# Interface chemistry of a minibinder for a HAD superfamily Cof-like phosphohydrolase

Target, a HAD superfamily Cof-like phosphohydrolase: MVRAFHLAFGLDARSTPTEVPPALAAHRGELLAEEAAEVAEVSVGGPLDRLAHELADVVYVAYGTALVHGIDLDAVIAEVHRSNMTKLGPDGRVSRRADGKVLKGDHYEAPDVSGVLRRQGWTPPTAGTATTPGA

Starting minibinder: GETDEERVARQARVEAGVSAPKYLRRLRRAVEKVKEASRIEDGEGRERAFAPLKRRSGRLRRMFPGYDSAEADRLFAEFDRVAAQ

In silico complex, binder last:
Amino acid sequence: MVRAFHLAFGLDARSTPTEVPPALAAHRGELLAEEAAEVAEVSVGGPLDRLAHELADVVYVAYGTALVHGIDLDAVIAEVHRSNMTKLGPDGRVSRRADGKVLKGDHYEAPDVSGVLRRQGWTPPTAGTATTPGA
Amino acid sequence: GETDEERVARQARVEAGVSAPKYLRRLRRAVEKVKEASRIEDGEGRERAFAPLKRRSGRLRRMFPGYDSAEADRLFAEFDRVAAQ
Repeated sequence: MVRAFHLAFGLDARSTPTEVPPALAAHRGELLAEEAAEVAEVSVGGPLDRLAHELADVVYVAYGTALVHGIDLDAVIAEVHRSNMTKLGPDGRVSRRADGKVLKGDHYEAPDVSGVLRRQGWTPPTAGTATTPGA
Repeated sequence: GETDEERVARQARVEAGVSAPKYLRRLRRAVEKVKEASRIEDGEGRERAFAPLKRRSGRLRRMFPGYDSAEADRLFAEFDRVAAQ
């Protein structure tokens, strides 16, 4: 869907995760910020169909940014979801102490987004970081 | 070949062209709102109302790089005139 739009209009649609020129990255950030601002404006008192449209625009721009960078965003979302669900215990329940206090993070596993991107062909300069050594 | 700067500018022009009616509607609304806010007698209250409108107008302006739209130019000039009062 979003890929077809990028191809038809000559917008970038890469197939492997990569850095892009900083000005292009900034432009994609501005596009997303503008759609998010419209969602905020229509969230209270706007008709629901307006809100649904603007939410779709946020999602559409986010997927477009992923395409510009060559990210398979569905795979990244799936890993984030898996991680979020590990905030529950392995039995699907929130862990509690004998006094009833909810224990945070007993079985939590942070998302491994770098691993997802490497499986998509990303070659980072240093595994797990975005910084150059000595910088 | 196309430079990185030319590539960014070309993609920005495509995005502006595809979304121009939407962004013009939002800019018109921002001009209406800044005119309403300009009627606030309390100077601090007026500037507080201006701040988010100025941020959004600035972002919309950056998203129209080199796009020749007489309506957009007029709306930005009107916004700037009212917001400077």

Every structure and binding outcome described here was computed, not measured.

## Step 1: D4M

Binder Asp4, early in helix 1, rested against target Pro21 and was replaced by methionine. The binder's predicted grip was thereby kept about as it was.

Met4 lay against the same proline, suggesting that this contact depended little on charge. The starting sequence remained the best design so far.

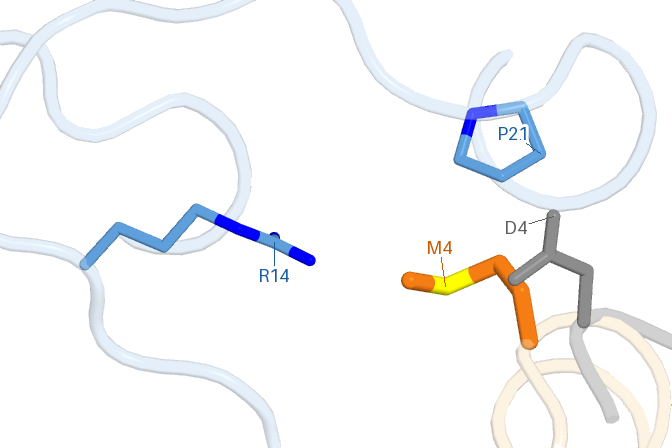
D4M beside target Arg14 and Pro21, with the old side chain in gray, the new one in orange and target residues in blue. Only one of the repeated predictions is pictured each time, with dashes for its possible hydrogen bonds; the description keeps to bonds found in a majority of the models.

## Step 2: K22G

Binder Lys22, in helix 1, formed salt bridges with target Glu35 and Asp57. Owing to its replacement by glycine, the modelled complex weakened.

Gly22 made no lasting contact with the target, and binder Gln11 and Glu15 lost some of their contacts too. The missing salt bridges were the likely cause, although glycine's flexibility may also have unsettled the helix. Lys22 was kept.

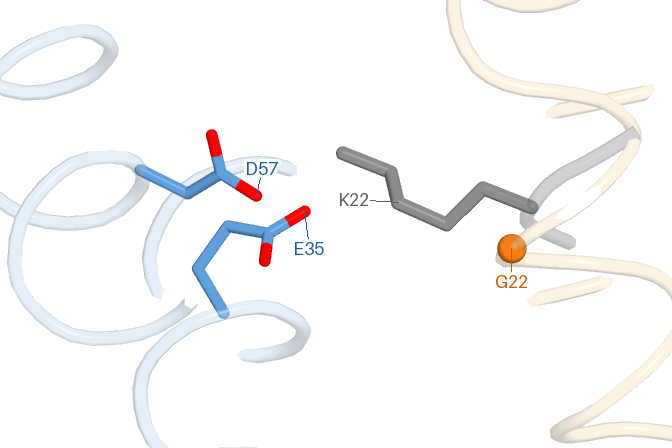
K22G with target Glu35 and Asp57.

## Step 3: V14I

Binder Val14, in helix 1, sat against target Phe9 and Leu11. In the model, V14I appeared to leave the binder better at binding the target.

Ile14 touched the same residues. Isoleucine keeps valine's branched shape and adds a carbon, which probably filled this hydrophobic patch more fully. Although binder Glu15 lost contact with target His27, this variant became the best design so far.

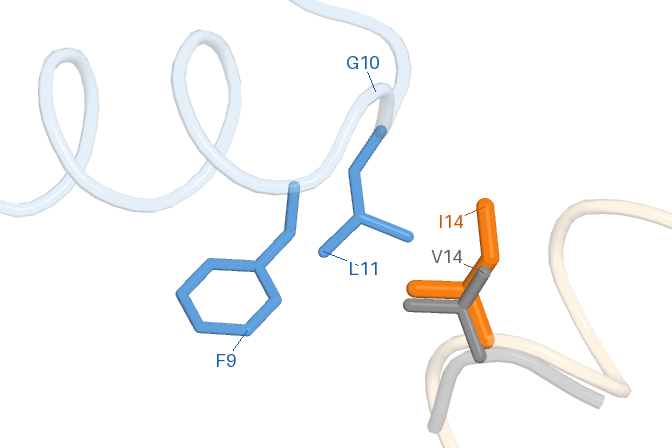
V14I with target Phe9, Gly10 and Leu11.

## Step 4: R56A

Binder Arg56, in helix 2, formed salt bridges with target Glu34 and Glu38 and lay against Ala37. The change was to alanine, and the predicted effect was a looser hold.

Ala56 had no stable contact with the target. Binder Arg29 also lost its salt bridge to target Glu41, while binder Arg59 and Leu60 lost packing against target Glu30 and Glu34, respectively. The long, positive side chain probably helped seat this whole region, and it was retained.

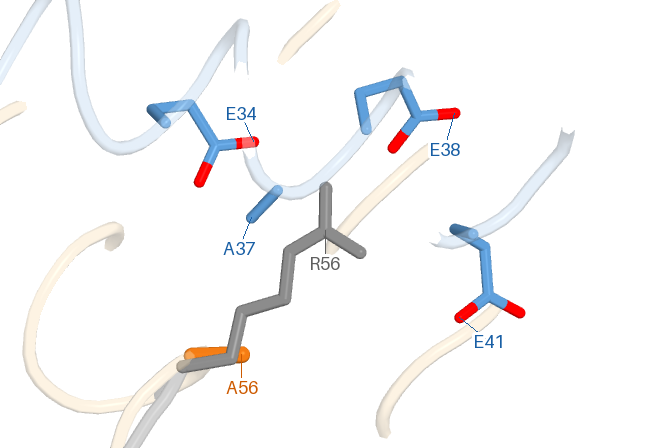
R56A with target Glu34, Ala37, Glu38 and Glu41.

## Step 5: E15A

Binder Glu15, in helix 1, touched target Leu11 and Leu31 and formed a salt bridge with Arg28. With E15A, the predicted association seemed to deteriorate.

Ala15 only grazed target His27 and Leu31. A methyl group was probably too small to offer anything in return for the lost packing and salt bridge. The replacement was not carried forward.

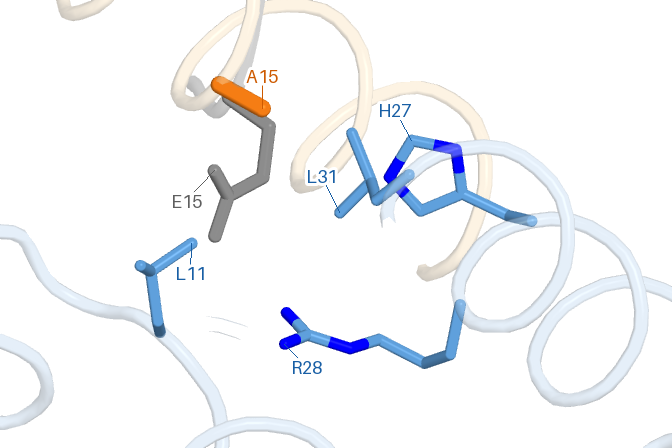
E15A with target Leu11, His27, Arg28 and Leu31.

## Step 6: E15L

The same binder Glu15, with its salt bridge to target Arg28 and its packing against Leu11 and Leu31, was replaced by leucine. Once E15L was made, binding was expected to be better.

Leu15 nestled against target Phe5 and Leu11. Alanine and leucine both gave up the salt bridge, so their opposite outcomes suggested that enough hydrophobic bulk could more than repay that loss. The best design so far now carried V14I and E15L.

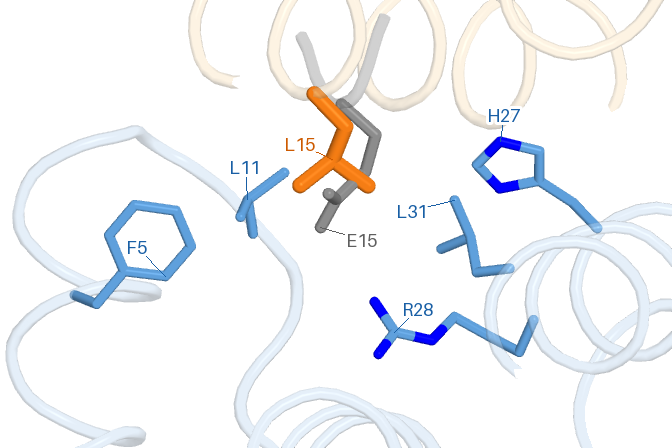
E15L with target Phe5, Leu11, His27, Arg28 and Leu31.

## Step 7: R7I

Binder Arg7, in helix 1, lay against target Asp12 and formed a salt bridge with it, while also sitting near the like charge of target Arg14. The binder was altered by R7I, and its computed grip was thereby loosened.

Ile7 found no consistent partner, and binder Gln11 lost its hydrogen bond to the backbone of target Asp12. The attraction to Asp12 apparently outweighed any repulsion from Arg14. Arg7 stayed.

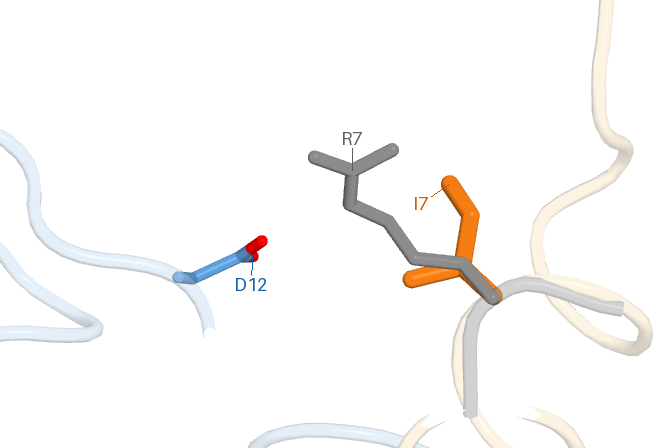
R7I with target Asp12.

## Step 8: R26N

Binder Arg26, in helix 1, formed salt bridges with target Glu34, Glu35, Glu38 and Glu54, and also leaned on Glu38. Owing to R26N, the predicted complex weakened greatly.

Asn26 hydrogen-bonded to target Glu34 and Glu38 and still touched the latter. Nearby salt bridges shifted: binder Lys22 gained one with target Glu54 and binder Arg56 with target Glu41, while binder Arg29 lost its bridge to target Glu38 and binder Lys33 to target Glu41. A short, neutral amide probably could not balance so much negative charge. Arg26 was kept.

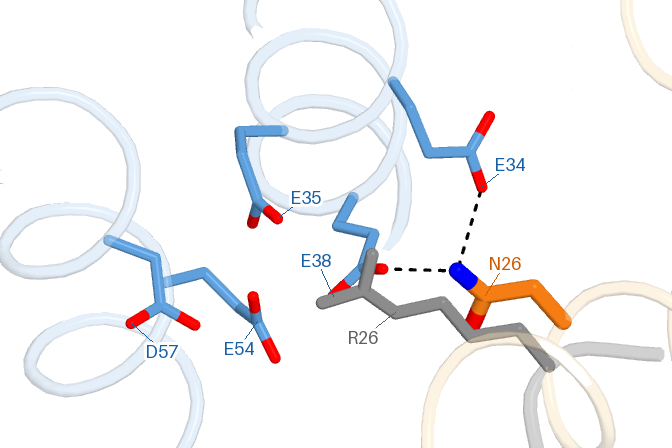
R26N with target Glu34, Glu35, Glu38, Glu54 and Asp57.

## Step 9: Y23F

Binder Tyr23, in helix 1, made only glancing contact with target Leu31, Glu34 and Glu35. In the model, Y23F appeared to leave the binder worse at binding.

Phe23 settled against target Glu34. The contacts did not clearly explain the result, though the tyrosine hydroxyl may have suited the acidic surroundings better than a bare ring. Tyr23 remained.

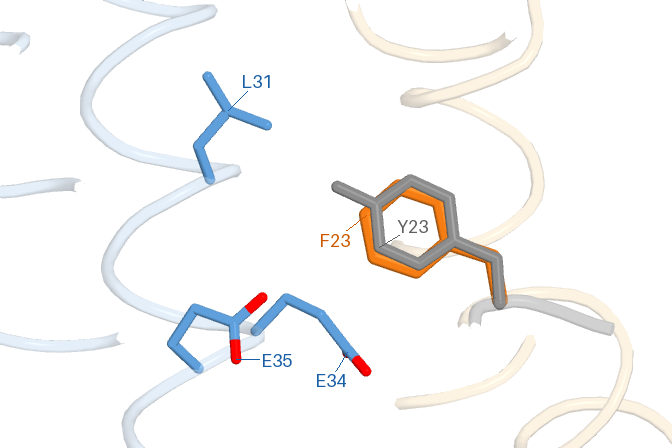
Y23F with target Leu31, Glu34 and Glu35.

## Step 10: R26F

Binder Arg26, the salt-bridge partner of target Glu34, Glu35, Glu38 and Glu54, was changed to phenylalanine. The predicted effect was a far looser hold.

The binder could no longer be placed reliably on the target, so no new contacts could be assigned. A bulky nonpolar ring would plausibly shield the carboxylates from water without offering a compensating charge. The replacement was discarded.

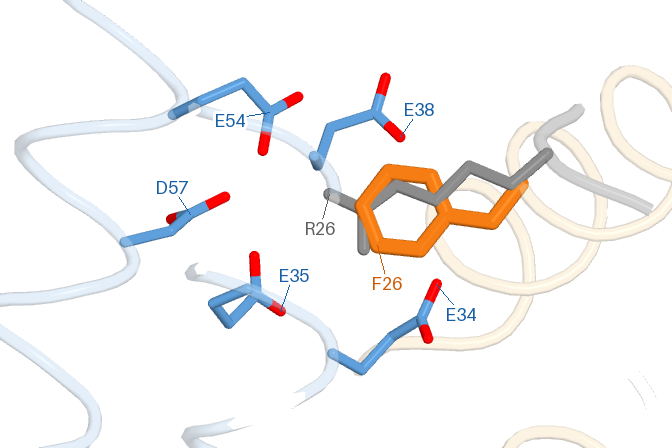
R26F with target Glu34, Glu35, Glu38, Glu54 and Asp57.

## Step 11: I14Y

Binder Ile14 rested on target Phe9 and Leu11. With I14Y, the modelled association seemed to deteriorate.

Tyr14 kept the contact with Phe9 but not with Leu11. Packing was also lost between binder Gln11 and target Asp12, binder Ala12 and target His27, and binder Val18 and target Phe9. The ring was probably too large for the site and disturbed the fit of its neighbours. Ile14 was retained.

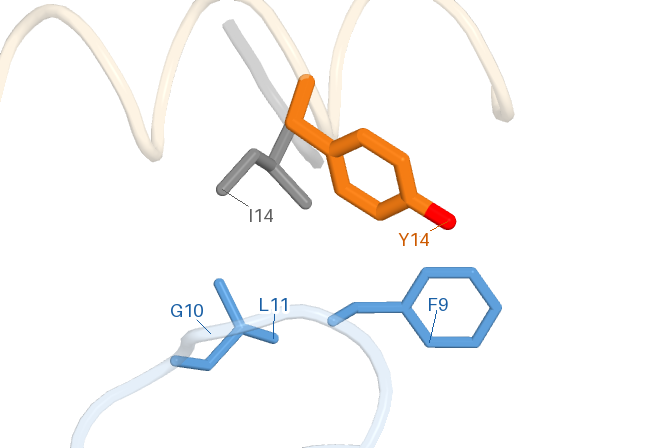
I14Y with target Phe9, Gly10 and Leu11.

## Step 12: V18W

Binder Val18, in helix 1, lay against the rings of target Phe5 and Phe9. Once V18W was made, binding was expected to be poorer.

Trp18 touched the same rings, so the contacts alone gave no explanation. The large indole may have fitted awkwardly where a compact side chain sufficed. Val18 stayed.

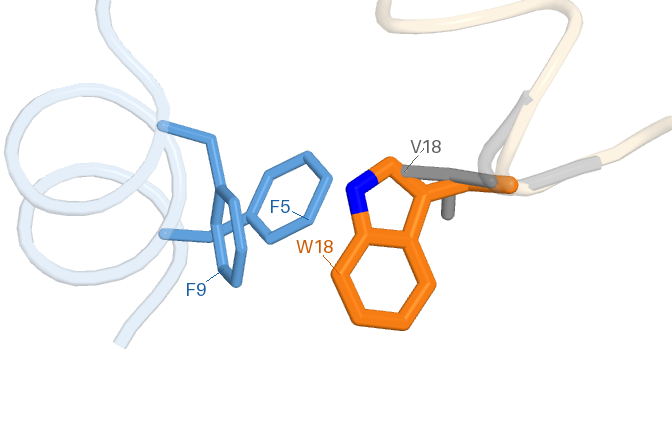
V18W with target Phe5 and Phe9.

## Step 13: I14K

Binder Ile14, seated on target Phe9 and Leu11, was replaced by lysine. The predicted grip was thereby loosened severely.

Lys14 merely brushed Phe9. A charged group is costly to bury against nonpolar side chains, which probably kept it out of the patch. Together with valine and tyrosine, lysine pointed to a preference for a medium-sized aliphatic residue here. Ile14 was kept.

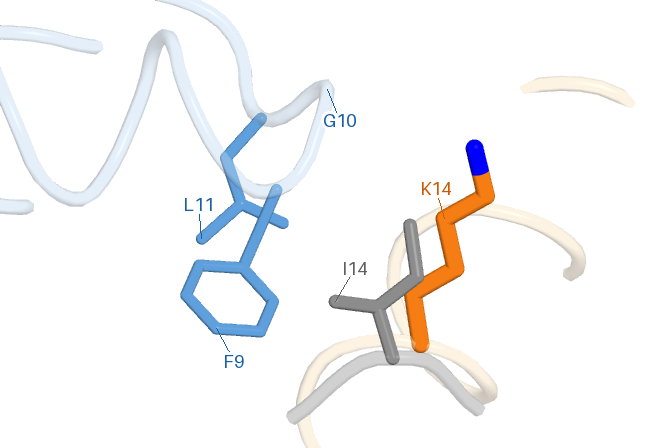
I14K with target Phe9, Gly10 and Leu11.

## Step 14: M63L

Binder Met63, in helix 2, touched target Leu31 and Glu34. Owing to M63L, the computed complex strengthened.

Leu63 kept those contacts and also reached target Glu30. Leucine is branched and less flexible than methionine, and it may have fitted more snugly against Leu31 and the nonpolar stems of the glutamates. M63L joined V14I and E15L in the best design so far.

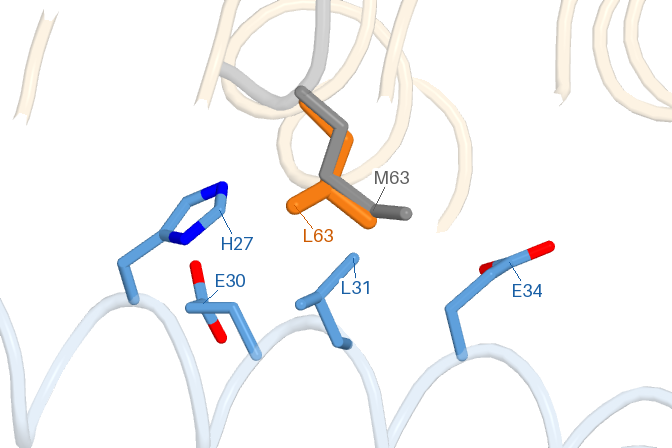
M63L with target His27, Glu30, Leu31 and Glu34.

## Step 15: S19N

Binder Ser19, in helix 1, had no persistent contact with the target. In the model, S19N appeared to leave the binder neither better nor worse at binding.

Asn19 just reached target Leu31. Exchanging small polar residues at the margin of the interface probably added and cost little. Ser19 remained.

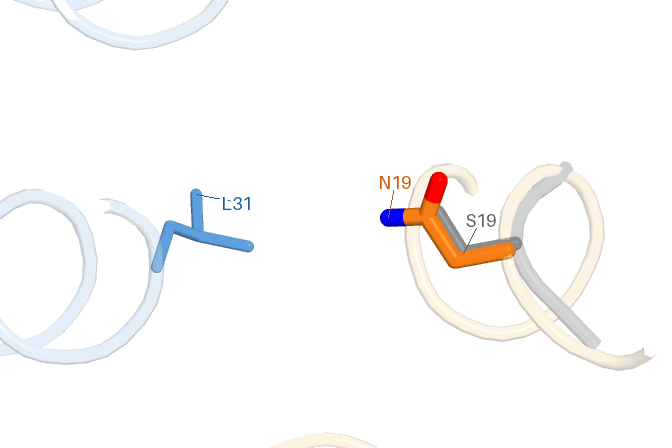
S19N with target Leu31.

## Step 16: R26H

Binder Arg26, which paired with target Glu34, Glu35, Glu38 and Glu54, was changed to histidine. The computed effect was a looser hold.

His26 hydrogen-bonded to target Glu34 and lay against Glu34 and Glu38, but formed no salt bridges. Binder Lys22, Tyr23 and Arg29 gained packing contacts, although Arg29 lost its salt bridge to target Glu41. Polarity combined with this packing may explain why histidine cost less than asparagine or phenylalanine. Being short and mostly neutral, it probably still could not match arginine, which was retained.

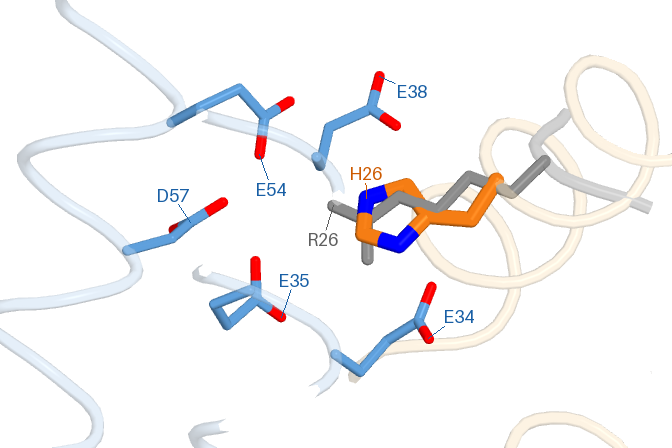
R26H with target Glu34, Glu35, Glu38, Glu54 and Asp57.

## Step 17: Q11V

Binder Gln11, in helix 1, touched target Leu11 and Asp12 and hydrogen-bonded to both the backbone and the side chain of Asp12. With Q11V, the predicted association seemed to deteriorate.

Val11 kept only the contact with target Leu11. Valine's side chain cannot form hydrogen bonds, so the binder probably lost a polar anchor on this target loop. Gln11 was kept.

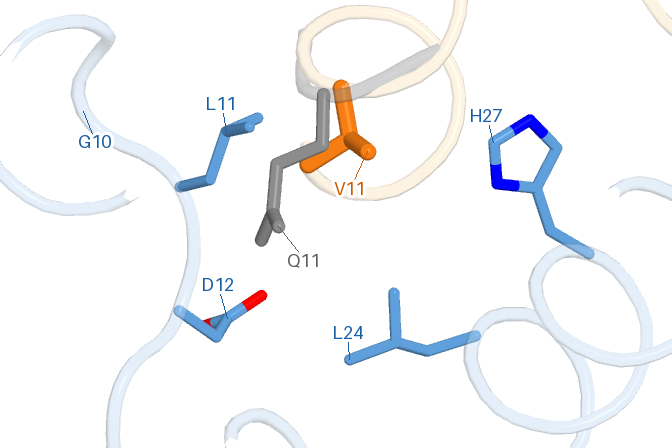
Q11V with target Gly10, Leu11, Asp12, Leu24 and His27.

## Step 18: L60E

Binder Leu60, in helix 2, rested against target Glu34. Once L60E was made, binding was predicted to be poorer.

Glu60 still touched Glu34, but now brought a negative charge close to it. Repulsion between the carboxylates was the likely cause, and Leu60 stayed.

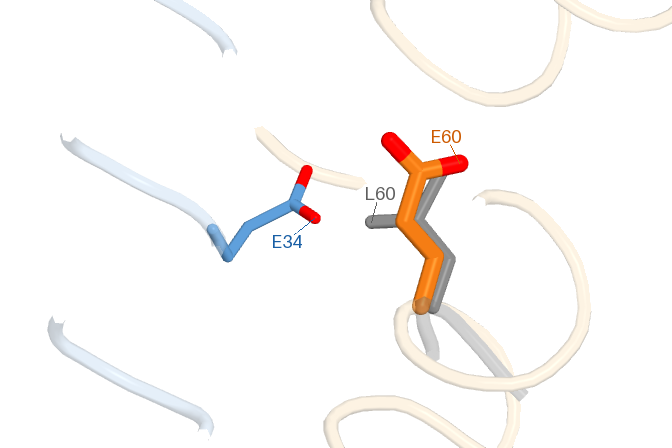
L60E with target Glu34.

## The final design

The best design overall was the variant from step 14, carrying V14I, E15L and M63L. It was predicted to bind far better than the starting design, and its interface was modelled with confidence.

Final sequence: GETDEERVARQARILAGVSAPKYLRRLRRAVEKVKEASRIEDGEGRERAFAPLKRRSGRLRRLFPGYDSAEADRLFAEFDRVAAQ

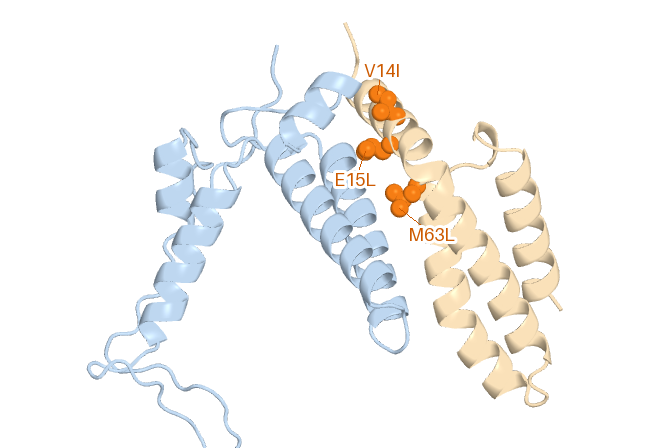
The whole final complex, with the target in pale blue, the binder in pale orange and the side chains that differ from the start as orange spheres.

## What this target wants from a binder

Opposite the target's acidic helices, the predictions favored long, positive side chains. Binder Arg26, facing target Glu34, Glu35, Glu38 and Glu54, outperformed every replacement tried, and binder Lys22 and Arg56 supplied further salt bridges. At target Asp12, the predictions favored the charge of binder Arg7 and the hydrogen-bonding amide of binder Gln11.

On the hydrophobic patch of target Phe5, Phe9 and Leu11, they favored aliphatic residues of moderate size: binder Ile14, Leu15 and Val18. Near target Glu34, leucine was preferred at binder positions 60 and 63, and tyrosine over phenylalanine at 23. Binder positions 4 and 19 each tolerated the one replacement tried.

The predictions argued against removing the binder's positive or hydrogen-bonding anchors, placing large aromatic rings at position 14 or 18, shrinking position 15 to alanine, putting lysine on the hydrophobic patch at 14, or setting a negative charge at 60 beside target Glu34.